# Fitting a minibinder to choline binding protein A

The site on choline binding protein A from Leuconostoc offers a strand flanked by loops, with a few hydrophobic side chains among hydroxyls and charges. Water already satisfies such polar groups well, so a binder must offer suitable partners for whichever ones it covers.

Target sequence: MTIGFQNLGNKTVYYNSQGQMIYGEQKIDNNWYYFDKVTGAISDDSTIVPKNAKEAGINGYNNGGWGYYSHNCTAFVAGVLSAQGVPDSVIRGLGNGSEWASCARNKGLRVDLIPEPGTAISFKGGTSLYPYAEGHVAYVTSINNDGTFNIIEGNYSGLAYHERIIRVDSTVAGIIHF

Starting minibinder, 69 residues: MKYKATVYQEEKDPNDPYGKKHVQVAKVEKEFNSKEEAKKWSNKKYAEFLKNPPGEKPEATHEIVEKIE

Backbone model:
């Protein structure tokens, strides 16, 4: 039985546990993918931001919670994590965006520089992109084949919702696995 | 749909005695009508910055592609 990602020469497709080819929006191993609705082929933008994560992040940003003030990057990411099932006790107390990596490590969470869907990425402050000491934090939605990955975030340029494709670099304080 | 690709490079700020702050030493950016073209251009510029760094002692090189409508 053919299961999982399969390279068919000119395209890559996915077979579920029942041997059926998958089409459209699908969550596989905590990654969201878009497979062409006709061919089943994965593409560069095959992983999309789940609507649930976007709504949850915006709601967190607008309302605050988990100990994070509204209109902050931390509240956005907390909203997404809560909606993905991360317990309140894990989400709380991670500090400013730049502090999430160190605080998460102190709570016993895995923190490294390896992005995976469902992780939070903490950025150092004092850099060109994040000039304030509070830094920034975002949520990783998907990994691309070219060494880049997709993030969603709040309070980037004051926006309730923003998306970027980025790479890990030395401004990353750490990537937190829940 | 419009996309902006940005590649920029930072160094440590020589005026920061604790070595924590950065200063931008180069930035290139361009808008595209497609995500694929933005990624292609940014990947190329990112590789160029790594091979021939604009900075003398680069601390970070960023590649960013973002949707701008």

All structures and binding outcomes here come from computed models of the complex, not from measurements. Each variant is compared with the parent, the best design so far, and mutations always refer to the binder.

## Strand 2 and the preceding loop

Problem: Binder Y18, in a loop, has no lasting target contact, while H22 on strand 2 forms a backbone hydrogen bond with target G126 and rests against T127. After Y18D/H22R, does binding go down?

Solution: Yes, predicted binding drops sharply, and the parent stays. The binder cannot be placed reliably, so contacts offer no explanation, and neither mutation can be singled out.

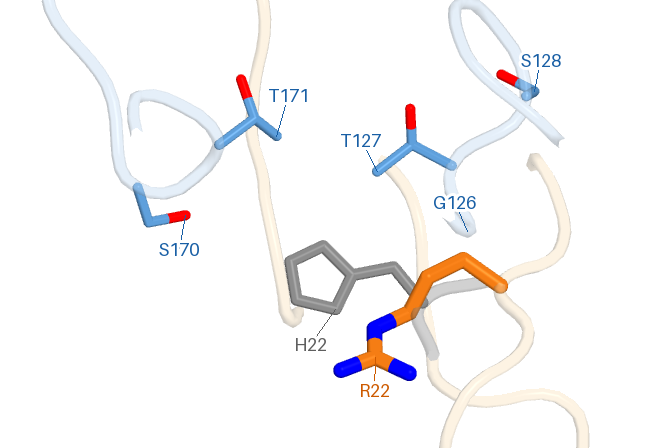
H22R near target G126, T127 and T171, with the old side chain gray, the new one orange and target residues blue. Here and below, any dashes link polar atoms that lie close in one sampled model; the discussion ignores those that don't recur across predictions.

## The helix and strand 3

Problem: Binder E36, on the helix, lies near the similarly charged target D45, and E59 on strand 3 has a backbone hydrogen bond to target S170. Would E36D/E59L bind more weakly than the parent, or more strongly?

Solution: More weakly, the prediction says, so the pair is dropped. With two mutations and an uncertain binding orientation, the cause remains open.

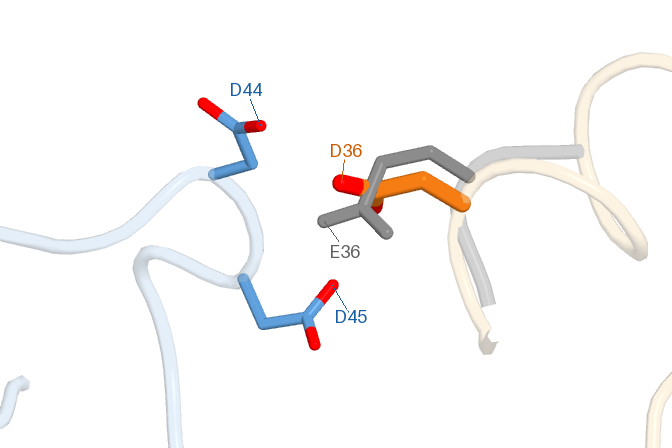
E36D beside target D44 and D45.

## Around the target's S128 loop

Problem: Binder Y8, on strand 1, leans against target L129. Would ordering Y8S give you a better binder?

Solution: Yes, a much better one is predicted, and Y8S enters the parent. Serine makes no persistent target contact, so its own contacts do not explain the gain. Removing the bulky ring may let its neighbors settle closer: binder E10 now hydrogen-bonds to target S128.

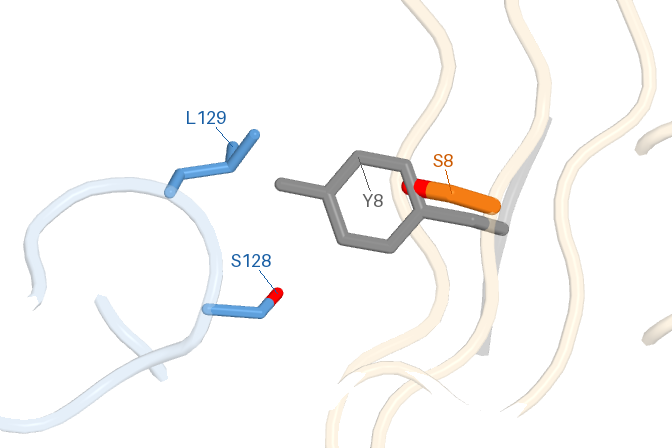
Y8S beside target S128 and L129.

Problem: Binder E10, on strand 1, lies against target T127 and S128 and hydrogen-bonds to the latter's backbone and side chain. Before E10Q goes on the order sheet, does it hurt binding?

Solution: Yes, predicted binding suffers badly, and E10 stays. No dependable arrangement of the complex emerges. Glutamine removes the charge and replaces an acceptor oxygen with a donor group, which may suit the loop's hydrogen-bond donors poorly.

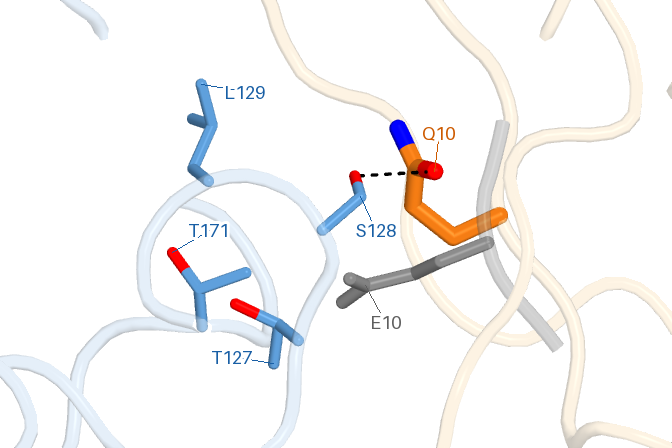
E10Q among target T127, S128 and L129.

Problem: Binder Q24, on strand 2, only grazes target S128. Compare Q24H with the parent: which binds more tightly?

Solution: The parent is predicted to, and it remains. Histidine presses against target S128 and hydrogen-bonds to it, but binder E10 loses a hydrogen bond to that same serine. The new contacts may displace a more valuable one.

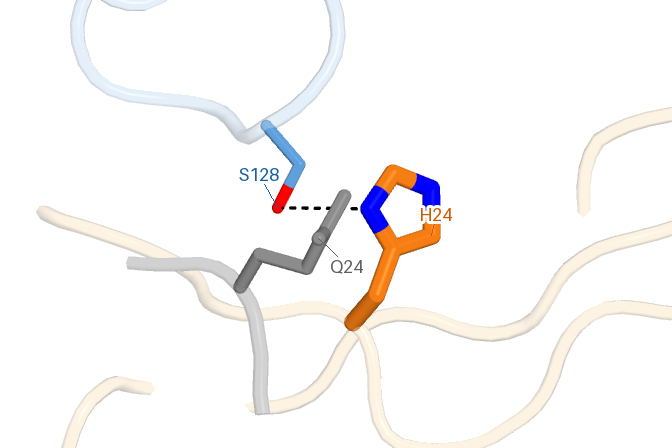
Q24H next to target S128.

Problem: On strand 2, binder H22 pairs its backbone with target G126 and touches T127, while binder Q24 skims target S128. After H22Y/Q24L, does binding go down?

Solution: No, predicted binding goes up instead, and both mutations join Y8S. Tyrosine preserves the old contacts and also reaches target T171, while leucine still hardly meets the target. The larger ring's packing is a plausible reason, although neither mutation is tested alone.

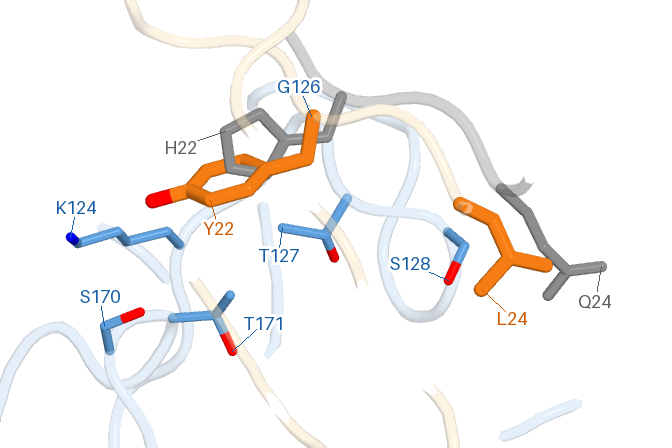
H22Y/Q24L with target G126, T127, S128 and T171.

Problem: Binder A60, on strand 3, makes only glancing contact with target S170 and T171. Would A60M bind more weakly or more strongly?

Solution: Much more weakly in the model, so alanine stays. Methionine contacts target T127, S170 and T171, but binder Y22 loses its contact with T171. The long side chain probably crowds the space the ring uses.

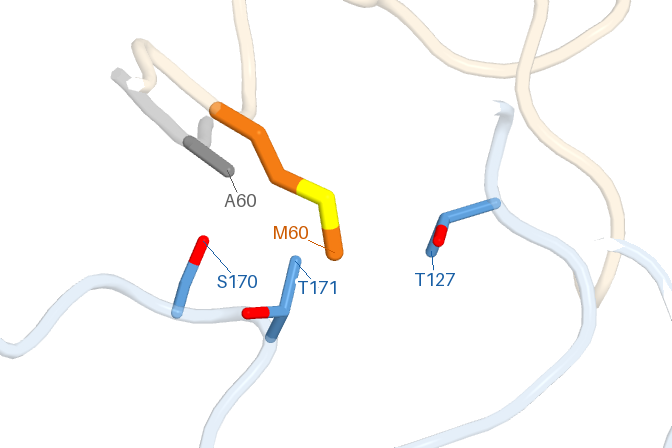
A60M among target T127, S170 and T171.

Problem: Binder Y22 has a backbone hydrogen bond with target G126 and lies against T127 and T171. Would Y22P give you a better binder?

Solution: No, a far worse one is predicted, and it is set aside. Proline holds no stable target contact, and binder E10 and H62 lose their packing against target T127 and T171, respectively. Proline lacks a backbone NH and fits strands poorly, which likely disrupts the pairing.

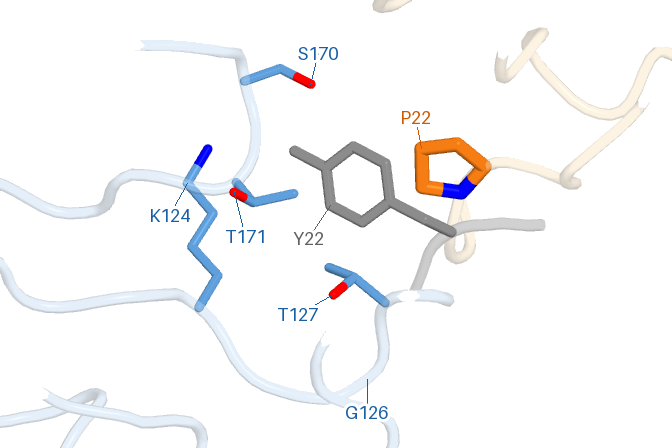
Y22P near target G126, T127 and T171.

Problem: Y22F removes the hydroxyl from the same binder tyrosine, which contacts target G126, T127 and T171. Does that hurt binding?

Solution: No, it is predicted to be essentially neutral, and the parent keeps tyrosine. Phenylalanine retains these contacts, while binder E59 gains a hydrogen bond to target S170. The ring and backbone seem to matter more than the hydroxyl.

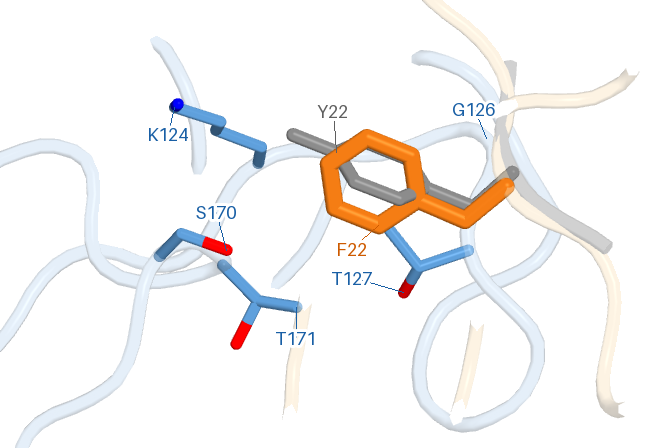
Y22F near target G126, T127 and T171.

## Along the target's strand

Problem: Binder K39, on the helix, forms a salt bridge with target D146 and touches I165. Which binds more tightly, K39I or the parent?

Solution: Neither; they look equivalent in the prediction, and lysine stays. Isoleucine loses the salt bridge but still meets target I165. Perhaps the charge pair barely repays the cost of shedding water, or hydrophobic packing compensates.

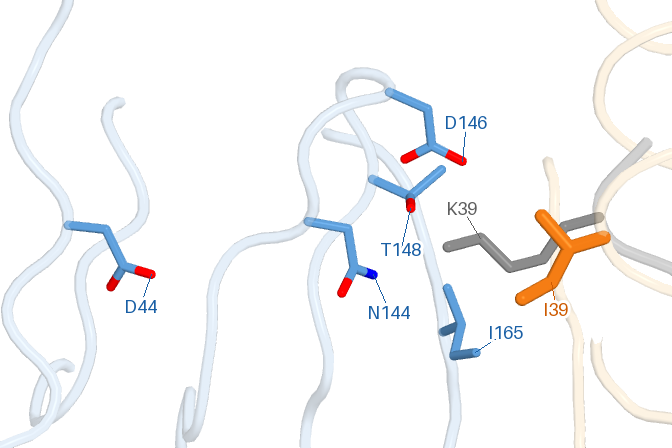
K39I beside target D146 and I165.

Problem: Binder E63, on strand 3, lies along target R167 and forms a salt bridge with it. After E63R, does binding go down?

Solution: Yes, computed binding falls steeply, and the parent stands. Arginine bridges to target D146 and touches T148, but brings positive charge near R167. Binder K39 also loses its contacts with target D146 and I165. Repulsion and local rearrangement probably outweigh the new bridge.

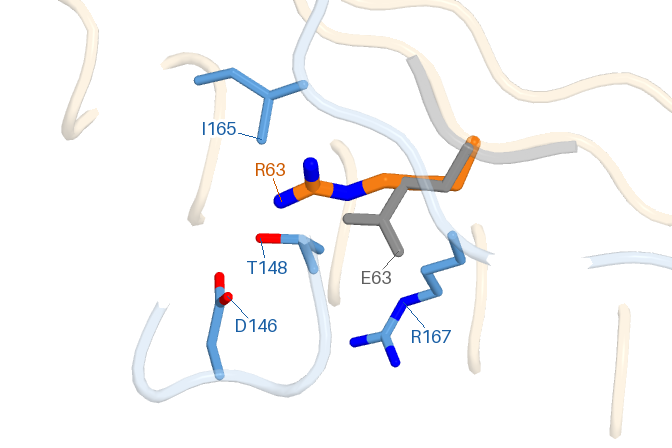
E63R among target D146, T148 and R167.

Problem: Binder V65, on strand 3, meets target I165 through both a backbone hydrogen bond and packing. Would V65I bind more weakly or more strongly?

Solution: Probably neither; the predictions are roughly equal, and valine stays. Isoleucine makes the same contacts. Both side chains are beta-branched and suit strands, and the extra carbon apparently adds little.

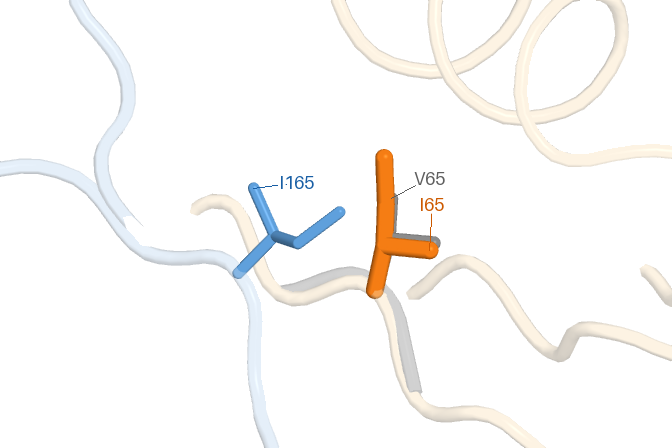
V65I against target I165.

Problem: On strand 3, binder T61 just brushes target D169, while binder E66 rests against target H162 and hydrogen-bonds to it. Would ordering T61K/E66N give you a better binder?

Solution: No, a much worse one is expected, and neither mutation is kept. Lysine still scarcely contacts target D169. Asparagine touches target H162 and R164 without the hydrogen bond. Its shorter reach or missing charge may be responsible, but T61K could also contribute.

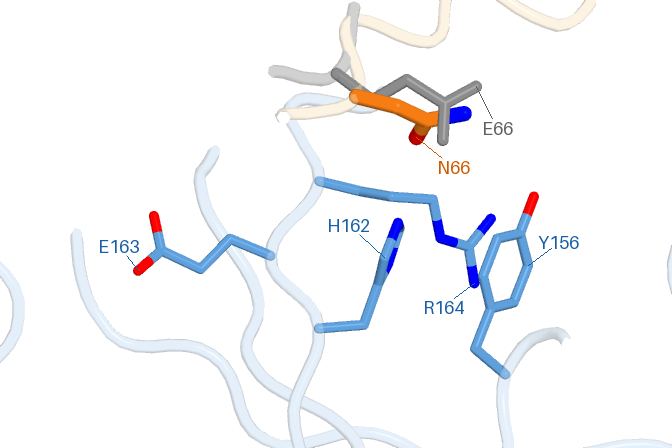
E66N near target H162 and R164.

## The S128 loop and the target's arginines

Problem: Binder E10 hydrogen-bonds to target S128, and binder E63 pairs with target R167. Before you order E10Q/E63R, does the combination hurt binding?

Solution: Yes, predicted binding suffers greatly, leaving the parent in place. The modelled complex is too uncertain to yield contacts. Each mutation is unfavorable alone, and neither appears to rescue the other.

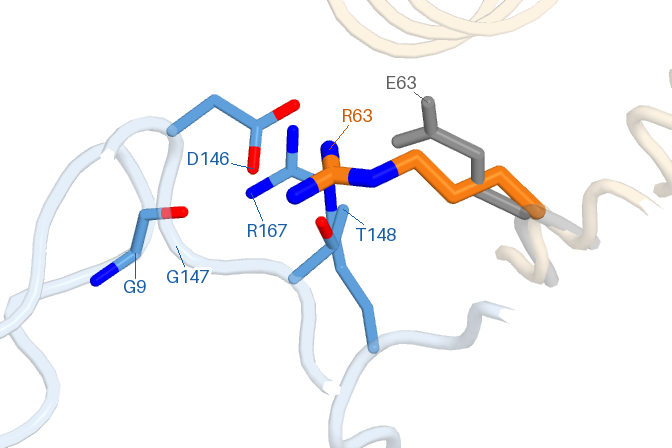
E63R near target D146, T148 and R167, with the variant laid onto the earlier design's pose.

Problem: E63Q puts a neutral amide where the binder's glutamate forms its salt bridge with target R167. Which binds more tightly, variant or parent?

Solution: The variant, by prediction, and it becomes the parent. Glutamine still lies along target R167 and hydrogen-bonds to it. An amide costs less to remove from water than a carboxylate, which may explain why giving up the salt bridge pays.

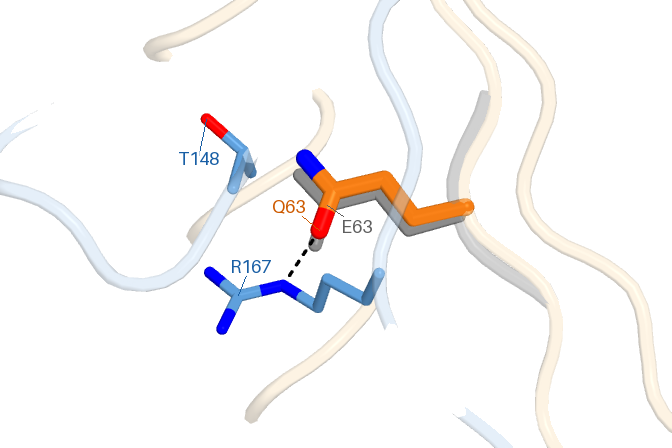
E63Q beside target T148 and R167.

Problem: Binder E10 still contacts target T127 and hydrogen-bonds to S128. After E10H, does binding go down?

Solution: Yes, predicted binding declines, and glutamate stays. Histidine touches target S128 without hydrogen bonds. Binder Y22 and H62 gain contacts with that serine, but Y22 loses its bond to target G126 and its packing against T171. Binder K35 also loses a salt bridge with target D45. Glutamate may help position the wider interface.

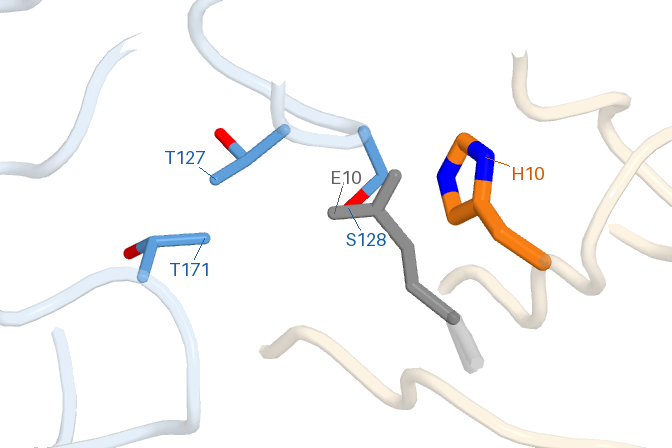
E10H near target T127, S128 and T171.

Problem: Binder E10 grips the target's S128 loop, while binder I64, on strand 3, sits against target L129 and R164. Would E10N/I64Q bind more weakly or more strongly?

Solution: More weakly, according to the model, so the parent remains. Asparagine hydrogen-bonds to target S128 but lacks glutamate's packing and bond to the loop backbone. Glutamine hydrogen-bonds to target Y156 and R164 but leaves L129. Binder Y22, K35 and E59 also lose contacts. Shorter reach at position 10 or lost hydrophobic packing at 64 could contribute; the pair cannot separate them.

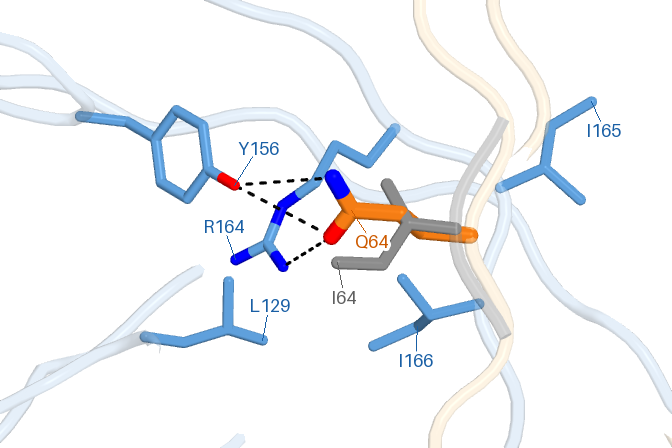
I64Q among target L129, Y156 and R164.

## The whole interface

The best design carries Y8S/H22Y/Q24L/E63Q. It is predicted to bind far better than the starting design, and its interface is modelled with confidence.

Final sequence: MKYKATVSQEEKDPNDPYGKKYVLVAKVEKEFNSKEEAKKWSNKKYAEFLKNPPGEKPEATHQIVEKIE

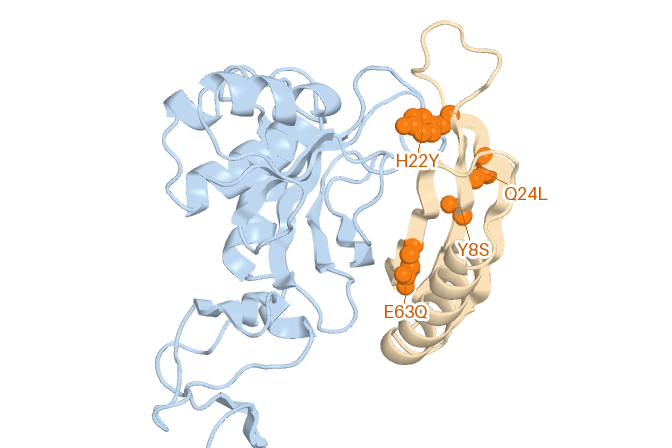
The final complex, with the target pale blue, the binder pale orange and side chains that differ from the start as orange spheres.

At the target's S128 loop, the predictions favor a small serine at binder position 8, glutamate at 10, and tyrosine or phenylalanine at 22, with its backbone bonded to target G126. Leucine at 24 is favored together with Y22, and a small alanine suits position 60.

Along the target's strand, they favor neutral glutamine at binder position 63 against target R167, and valine or isoleucine at 65 against target I165. Binder position 39 accepts lysine or isoleucine. The binder's hydrophobic I64 and acidic E66 are reasonable to keep, though the evidence comes from paired mutations. Binder K35, N43, Y46, E59 and H62 complete the interface, but none is varied alone.

The predictions argue against proline at 22, arginine at 63, histidine at 24 and methionine at 60. The last three each gain contacts while costing a neighbor its own, so judge a new side chain by its effect on the whole interface.